# A helical minibinder against glutathione S-transferase GST-4.5

This site on glutathione S-transferase GST-4.5 mixes oily and charged chemistry. Aromatic rings, leucines and alanines lie among acids and arginines on a largely helical surface. A binder must cover the nonpolar patches without stripping water from charges it cannot pair.

Target sequence: MLTLYLAPGSSSMAAHIALHEVGSAFEARPLSFRRRENRTPEYLALNPEGKVPTLLIDGRPLTEVAAILFYLARSYPGAGLLPQDAEGEAQAVSWMSFAAATLHPARRQGLEHAAAVYGMADRRMAGRSWVLTSYSIADIHLFRLFWRLNTSLRPPTGIFPNLTAHYDRMLARPAVQRTIEAEAAIGYELPA

Starting binder, with two helices and a loop at its tail: SPKRSRRQQARAAQLRQLLQEISEKASSPDGAAGSEELRRLRERLEEIFQAMFDDDDTESTQDP

Predicted structure:
């Protein structure tokens, strides 16, 4: 039994997309940060930082976006979300490490810094449909980060042509659309 | 509030319709013409997200 604690539009969006991509049954448990549901003793026992996502695997908590994505890809190899060889797995982890350590914090440092950092990611995507040779969890991670950049800092149109092409490809995926629809129906608590 | 809930539901319906259009255009073999239409659809999508964020009820959230 898989259960995802999520807040619409947060980092949990990536885990939510991955759950739809693997096609496993899961329970979505939205948390309201406005109502401080991420700060209850019960939730803090599962995620001591009070963050989302948290994936429950038969009641056992797993935290961190990249780890949850990796777990799902390894547990559902038929979904084709991770290369099956050691070097391919390492390339996926390398991208997600860059995403978590460099892309994610860049948004909070303002548009000029974010443009420089996402510009590096854009150049690496030149001539590519996906982050790796084929679609993977690295694309899901990148999609959510770029989605948040677009919906918060609203960078000028055209400065990330390769990331924008990737974003359009992701938006057309049923798993992404189901996630967006479900989270919009719950309601965003994100600031403009 | 019921007024706020109706507004959110109307935005969700617009979003669903727009996502359906994106799926249809992405499945099309039209190439470059399809790329320009996807750009317009993406821009409309971004406007809908902003409208959903620009609600009266402004509380801060953490984005881990």
């Amino acid at each position: 039994m898989l259960t995802l604690y999520l807040a619409p539009g947060s980092s949990s969006m990536a885990a939510h997309i991955a759950l739809h991509e693997v096609g496993s049954a899961f329970e979505a448990r939205p948390l309201s940060f406005r109502r401080r549901e991420n700060r209850t003793p019960e939730y803090l026992a599962l995620n001591p930082e009070g963050k989302v996502p948290t994936l429950l695997i038969d009641g056992r908590p797993l935290t961190e976006v990249a780890a949850i994505l990796f777990y799902l890809a390894r547990s559902y190899p038929g979904a084709g979300l991770l290369p099956q060889d050691a070097e391919g797995e390492a390339q996926a982890v390398s991208w997600m490490s860059f995403a978590a350590a460099t892309l994610h914090p860049a948004r909070r440092q303002g548009l000029e810094h974010a443009a420089a950092v996402y510009g590096m990611a854009d150049r690496r995507m030149a001539g590519r449909s996906w982050v790796l040779t084929s679609y993977s969890i690295a694309d899901i991670h990148l999609f959510r980060l770029f989605w948040r950049l677009n919906t918060s800092l609203r960078p000028p149109t055209g400065i990330f042509p390769n990331l924008t092409a990737h974003y359009d490809r992701m938006l057309a995926r049923p798993a992404v659309q189901r996630t967006i629809e479900a989270e919009a129906a719950i309601g965003y608590e994100l600031p403009a | 509030s019921p007024k706020r809930s109706r507004r959110q539901q109307a935005r969700a319906a617009q979003l669903r319709q727009l996502l359906q259009e994106i799926s249809e255009k992405a499945s099309s073999p039209d190439g470059a013409a399809g790329s320009e239409e996807l750009r317009r659809l993406r821009e409309r999508l971004e406007e809908i997200f902003q409208a959903m964020f620009d609600d009266d009820d402004t509380e801060s959230t953490q984005d881990p």

The binder has 64 residues, so any higher number belongs to the target, and lower-numbered target residues are marked as such. Every structure and every verdict here comes from computation, and none rests on a measured affinity. Each trial is compared with the current lead, which at first is the starting binder.

## The polar side chains of the helices and tail

Trial 1, Arg42His + Glu59Gln, is expected to hurt badly. In the current lead, Arg42 on helix 2 rests against the target's Thr164, Tyr167 and Asp168 and forms a salt bridge with the last, while Glu59 only grazes the target. The mutant cannot be placed with confidence. Histidine is shorter and mostly neutral, so loss of the bridge is a plausible cause, though the two mutations are not separated.

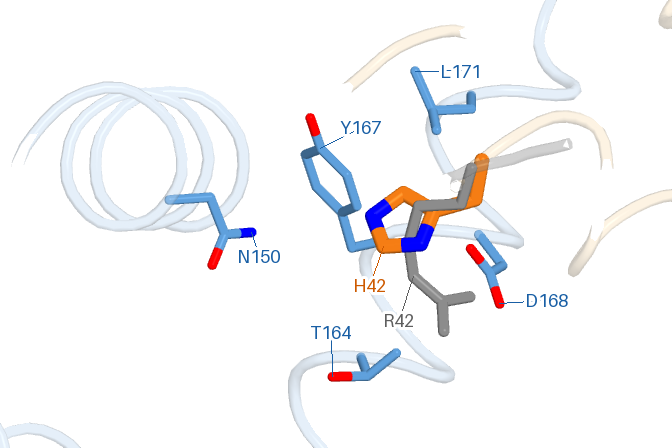
Arg42His near Thr164, Tyr167 and Asp168, with the old side chain gray, the new one orange and target residues blue. Dashes in these pictures mark polar contacts in a single prediction; some don't hold up in repeat predictions, and the text doesn't count them.

Trial 2, Glu43Ile + Gln62His, is expected to make little difference. Glu43 on helix 2 just brushes Thr157, and neither Ile43 nor either version of tail residue 62 holds a steady contact. Elsewhere in the tail, Thr61 leaves Glu189 and Asp63 loses its salt bridge to Arg144, apparently at little cost. The current lead stays.

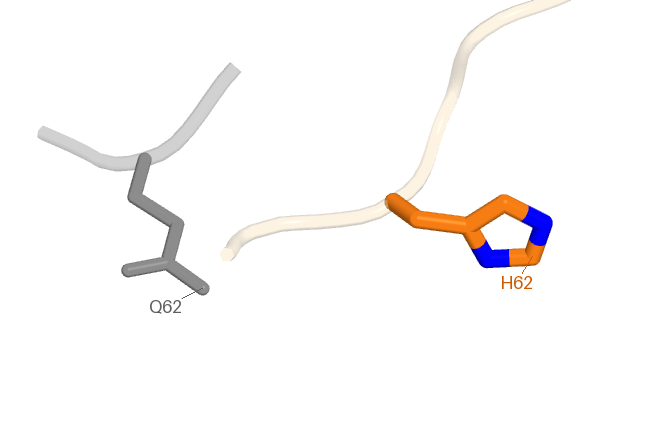
Gln62His, with the old binder laid onto the new pose and no target residue near enough to draw.

In trial 3, Arg16Lys + Glu43Gln is expected to help, and it becomes the current lead. On helix 1, Lys16 still lies against Glu181 but lacks the salt bridge that arginine made, and Gln43 has no lasting partner. Leu19 also loses touch with Glu181, Thr61 with Glu189, and Asp63 with Arg107. These contacts do not explain the gain.

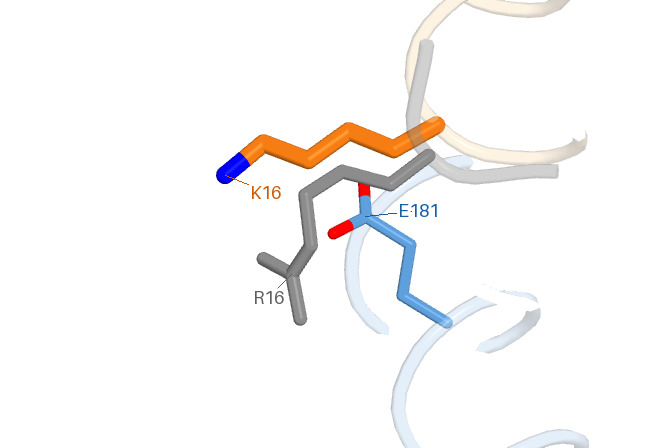
Arg16Lys beside the target's Glu181.

## Helix 2 and the patch around Trp147

Trial 4, Arg39Tyr + Phe53Gln, is expected to hurt severely. Arg39 makes only glancing contact with Thr157, whereas Phe53 nestles among Trp147, Thr151, Tyr188 and Leu190. The mutant has no reliable pose. Putting a polar amide in place of a ring in this largely nonpolar pocket seems the likelier cause.

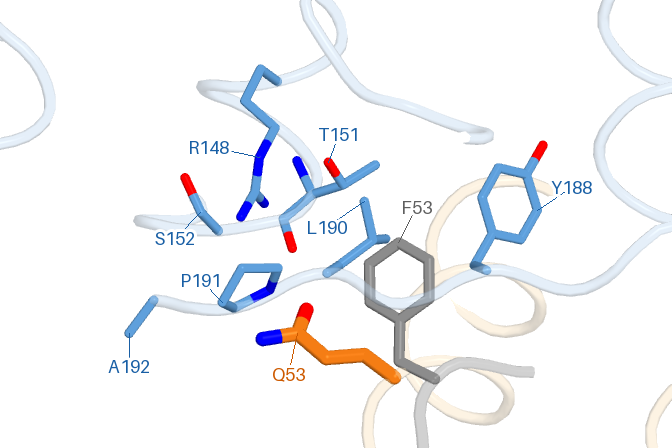
Phe53Gln near Thr151, Tyr188 and Leu190.

For trial 5, Arg39Val + Phe53Leu, the expected harm is again large. Val39 makes no steady contact. Leu53 keeps Thr151, Tyr188 and Leu190 but misses Trp147. The binder shifts, and although helix 1 picks up contacts, Gln50 loses its hydrogen bond to the Thr151 backbone. Being hydrophobic may not suffice at position 53 without the reach and flat face of a ring.

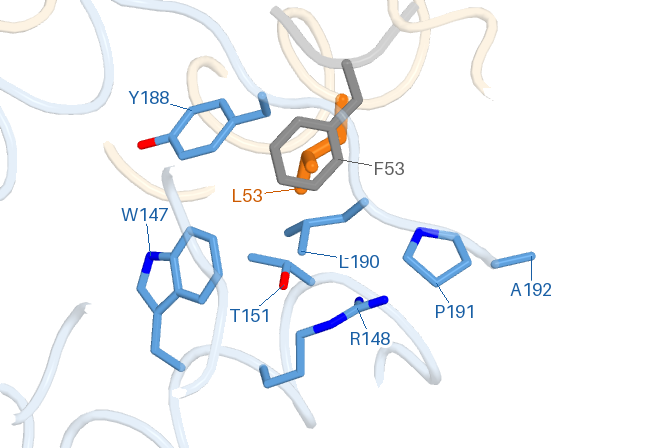
Phe53Leu among Trp147, Thr151, Tyr188 and Leu190.

Trial 6, Phe49Glu + Phe53Ile, is expected to hurt a great deal. Phe49 spans Trp147, Thr151, Ile180 and Tyr188, while Glu49 keeps only Trp147, to which it hydrogen bonds. Ile53, like leucine, falls short of Trp147. In the shifted pose Lys16 gains a salt bridge to Glu181, but the hydrogen bonds from Leu19 to Gln177 and Gln50 to Thr151 disappear. Lost packing and a partly buried charge could both contribute.

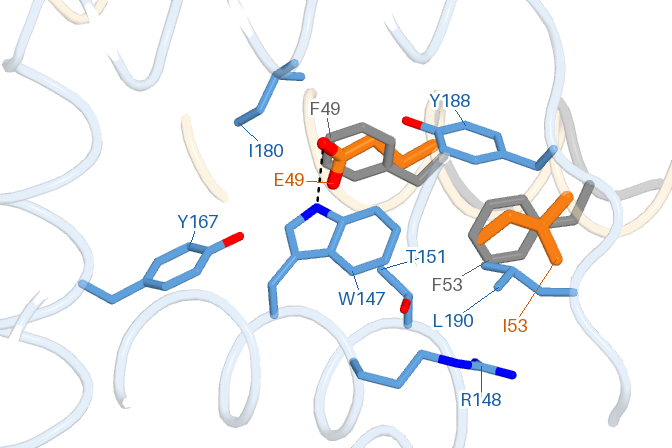
Phe49Glu + Phe53Ile near Trp147, Thr151, Ile180 and Tyr188.

## The charged rim and the hydrophobic center

Trial 7, Ala26Arg + Thr58Glu, is expected to hurt. Ala26 on helix 1 sits at the fringe of Asp168 and Ala172. Arg26 reaches Ala172 but also presses against Arg169, another positive charge. Glu58, at the end of helix 2, makes a new salt bridge with the target's Arg34, where threonine had no steady contact. Repulsion at position 26 may outweigh that bridge.

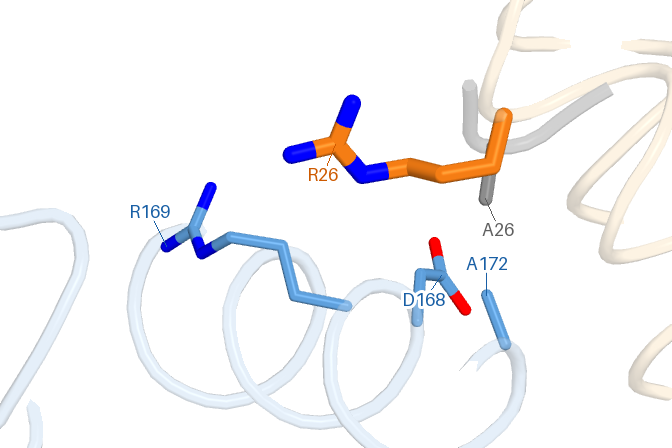
Ala26Arg near Asp168, Arg169 and Ala172.

Arg4Ser + Phe49Lys, in trial 8, is also expected to hurt. Ser4 removes a positive charge from near the target's Arg34, which should be welcome. Lys49 hydrogen bonds to Thr151, Tyr167 and the Trp147 backbone, but gives up Ile180 and Tyr188. The pose moves, Leu45 leaves Leu171, and Gln50 loses its hydrogen bond. The new bonds probably fail to repay the cost of burying a charge.

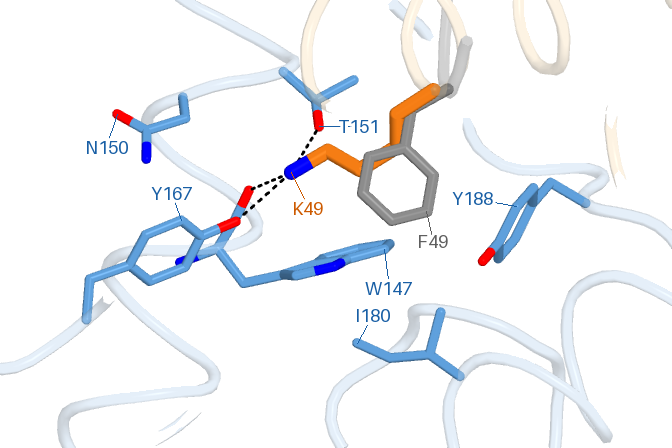
Phe49Lys among Trp147, Thr151, Tyr167 and Ile180.

Trial 9, Leu45Met + Phe53Tyr, is expected to hurt sharply. In the current lead, Leu45 covers Leu171 and Phe53 fills its pocket, but the mutant yields no trustworthy arrangement. Both changes look conservative. Still, methionine is more flexible than leucine, and tyrosine adds a hydroxyl that needs room and a partner. Either could be responsible.

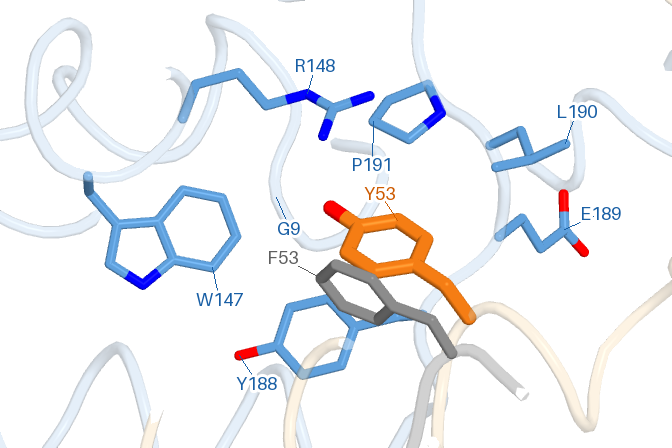
Phe53Tyr near Trp147, Arg148, Tyr188 and Leu190.

## The contact faces of both helices

In trial 10, Lys16Arg + Leu19Val is expected to hurt considerably. Arg16 restores the salt bridge to Glu181. Leu19 had leaned on Gln177 and Ile180, with a backbone hydrogen bond to Gln177, while Val19 merely touches Gln177. Ala12 gains Ala184 and Ala185, but Leu15 loses Ile180 and Leu45 loses Leu171. Valine, shorter and less suited to helices, may loosen the packing around it.

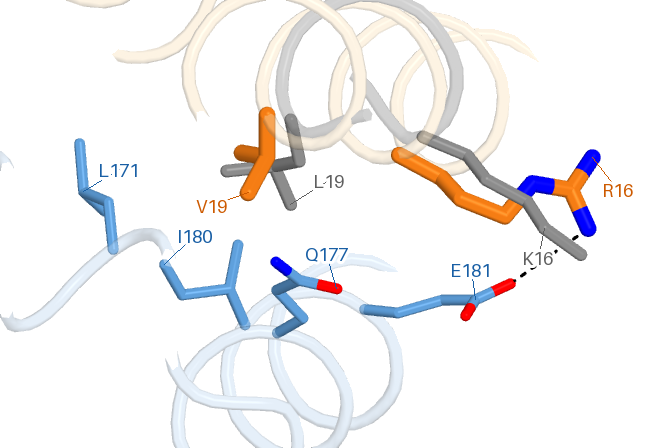
Lys16Arg + Leu19Val opposite Gln177, Ile180 and Glu181.

Trial 11, Ala26Val + Gln50Val, is expected to help, and both mutations join the current lead. Val26 turns a marginal contact into packing against Asp168 and Ala172, without the charge that arginine brought. On helix 2, Val50 gives up the hydrogen bond to the Thr151 backbone and lies against Thr151 and Arg154, so that bond looks dispensable. Glu46 also meets Asn150. Closer nonpolar fit may explain the gain, though neither valine can be credited alone.

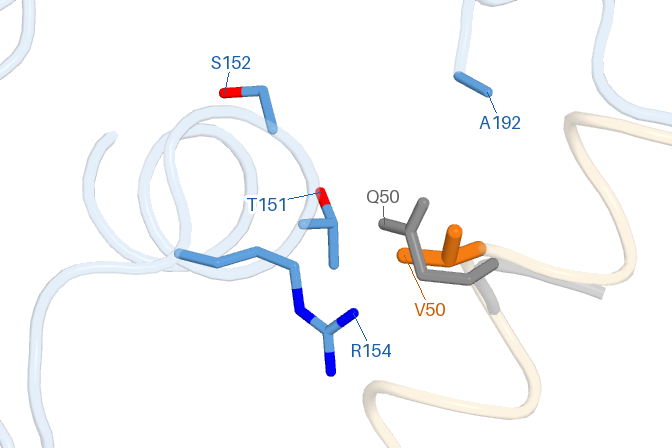
Gln50Val beside Thr151 and Arg154.

Gln8Lys + Ala12Val, in trial 12, is expected to help and is carried forward as the current lead. Neither original residue, early in helix 1, holds a steady contact. Lys8 now touches Ala185 and hydrogen bonds to the backbone of Ala185 and Ile186, while Val12 covers Ala184 and Ala185. Leu15 lets go of Ile180. A target helix ends here, and its exposed carbonyls likely suit lysine's amine, just as its small alanines leave room for valine.

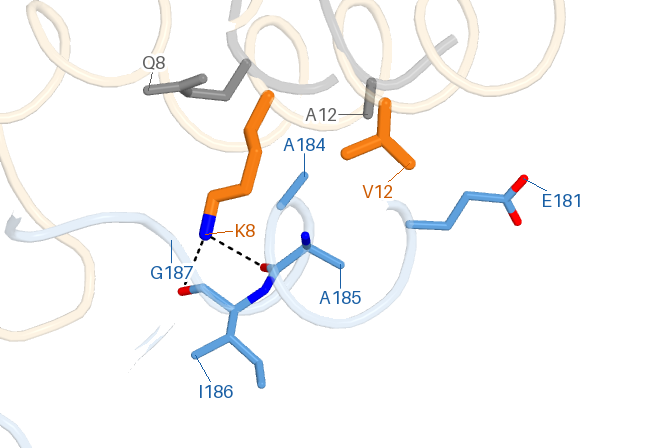
Gln8Lys + Ala12Val against Ala184, Ala185 and Ile186.

Trial 13, Glu46Leu + Ser60Ala, is expected neither to help nor to hurt. Leu46 on helix 2 exchanges a faint contact with Asn150 for packing on Thr151, and Ala60 drops the tail's light touch on Glu189. Added nonpolar contact evidently does not always pay, and the pair is not kept.

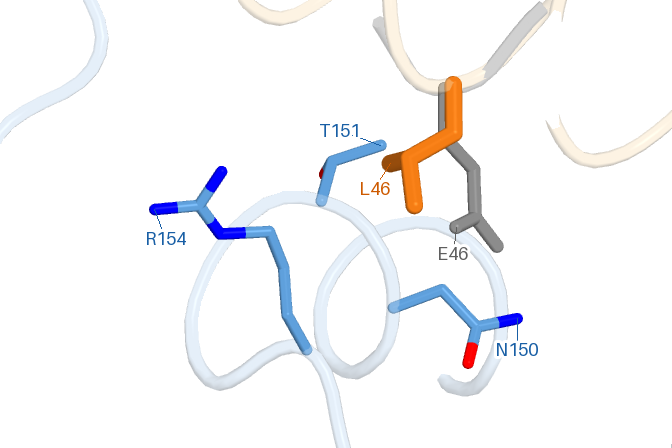
Glu46Leu near Asn150, Thr151 and Arg154.

For trial 14, Lys16Arg + Leu19Gln, little change is expected, and the current lead stands. Arg16 again bridges to Glu181. Gln19 loses Leu171, which Leu19 now reaches, but keeps Ile180 and the backbone bond to Gln177. It also adds hydrogen bonds to Glu181 and the Gln177 backbone. Since Arg16 accompanies both this glutamine and the earlier valine, albeit on different leads, length at position 19 seems to matter more than a purely oily side chain.

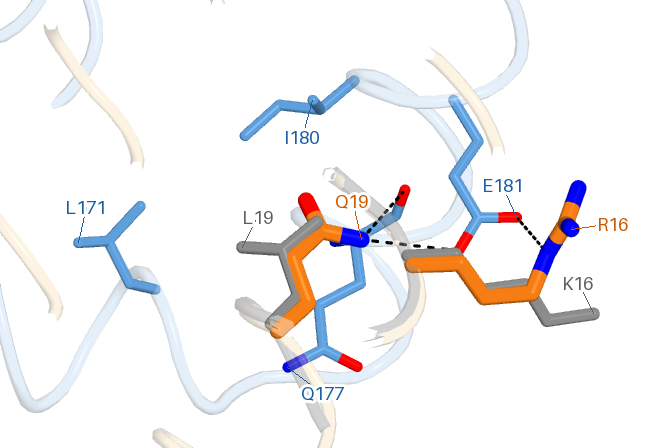
Lys16Arg + Leu19Gln beside Leu171, Gln177, Ile180 and Glu181.

Trial 15, Lys8Asn + Ser23Gln, is expected to leave binding about the same and is set aside. Asn8 still hydrogen bonds to the target backbone, now at Ala184 and Ala185, suggesting that a neutral donor can serve. Gln23 stays against Ala172 but loses serine's hydrogen bonds to Gln177 and the Ala172 backbone. New contacts from the binder's Gly34, Leu38 and Arg42 to Asp168 may compensate.

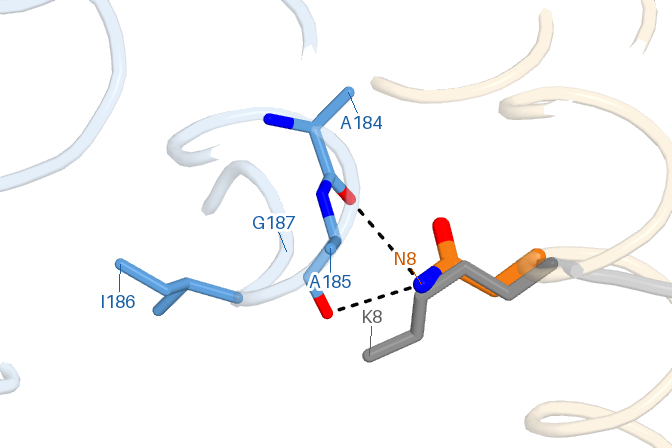
Lys8Asn near Ala184, Ala185 and Ile186.

## The surface around Tyr188

Trial 16, Phe53Tyr + Asp63Tyr, is expected to hurt heavily. Tyr53 loses Trp147, Thr151, Tyr188 and Leu190, and rests on Pro191 instead. In the tail, where Asp63 has no steady partner, Tyr63 reaches Glu189, Leu190 and the target's Phe33. Tyr53 has now fared poorly alongside two different mutations, which suggests that the pocket cannot accommodate its hydroxyl.

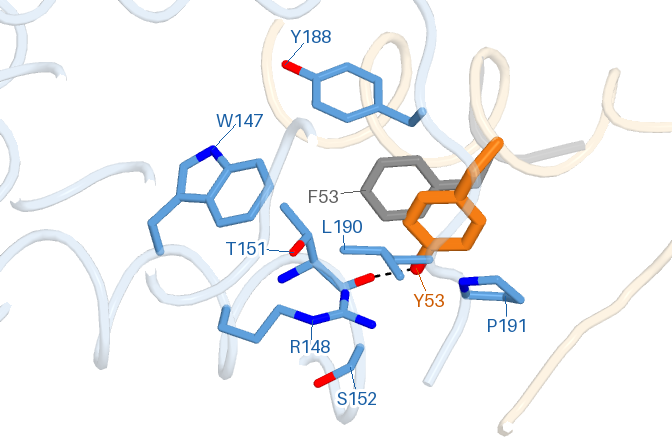
Phe53Tyr near Trp147, Tyr188, Leu190 and Pro191.

In trial 17, Ser23Gly + Phe49Gln is expected to have little effect and is not adopted. Gly23 loses serine's hydrogen bonds and only skims Ala172 and Gln177. Gln49 retains Trp147 but none of the ring's other partners. The contacts do not explain why such losses are tolerated. The charged replacements at position 49 fared worse, perhaps because a neutral amide is easier to bury, though they came on an earlier lead with other mutations.

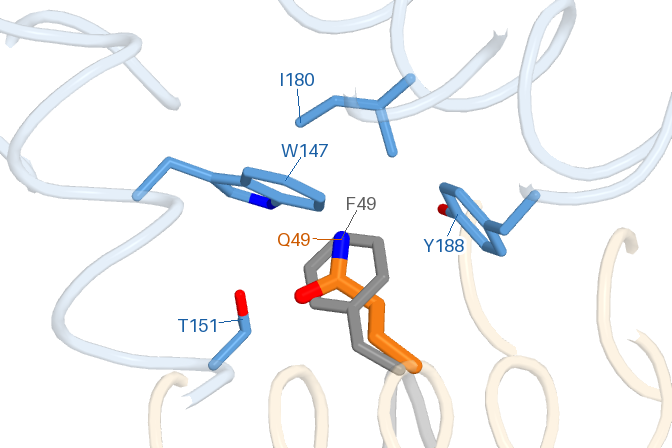
Phe49Gln among Trp147, Thr151, Ile180 and Tyr188.

## The whole interface

The best design is the lead from trial 12, carrying Gln8Lys + Ala12Val + Arg16Lys + Ala26Val + Glu43Gln + Gln50Val. Its interface is modelled with confidence, and it is predicted to be far better than the start.

Final binder: SPKRSRRKQARVAQLKQLLQEISEKVSSPDGAAGSEELRRLRQRLEEIFVAMFDDDDTESTQDP

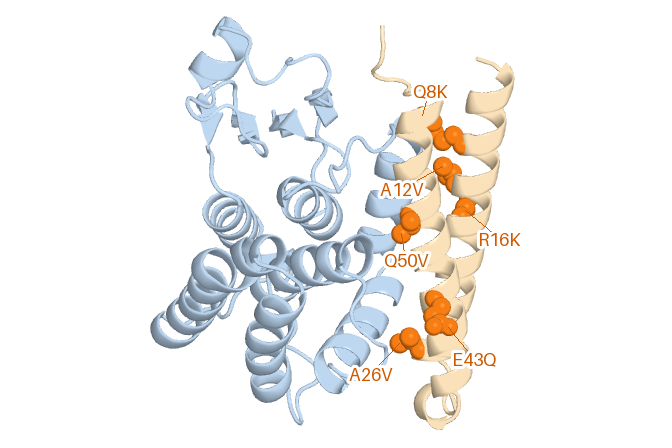
The final complex, with the target pale blue, the binder pale orange and side chains that differ from the start as orange spheres.

Because mutations came in pairs, preferences at single positions remain inferences. The predictions most clearly favor phenylalanine at binder position 53, against Trp147, Thr151, Tyr188 and Leu190. Every variant with glutamine, leucine, isoleucine or tyrosine there fares far worse. Position 49 suits phenylalanine and tolerates glutamine, but charges are disfavored. Arg42, paired with Asp168, and Leu45, on Leu171, look worth keeping on thinner evidence.

On helix 1, the predictions favor a hydrogen bond donor at position 8 for the backbone around Ala185, and a side chain long enough to reach Ile180 at position 19, such as leucine or glutamine. The favored design has compact valines at 12 and 26, and at 50 on helix 2, each covering a small patch of the target. Position 23 and the tail appear more forgiving. The predictions argue against placing a positive charge beside Arg169, and against trading hydrophobic packing for a buried charge, even one that makes hydrogen bonds.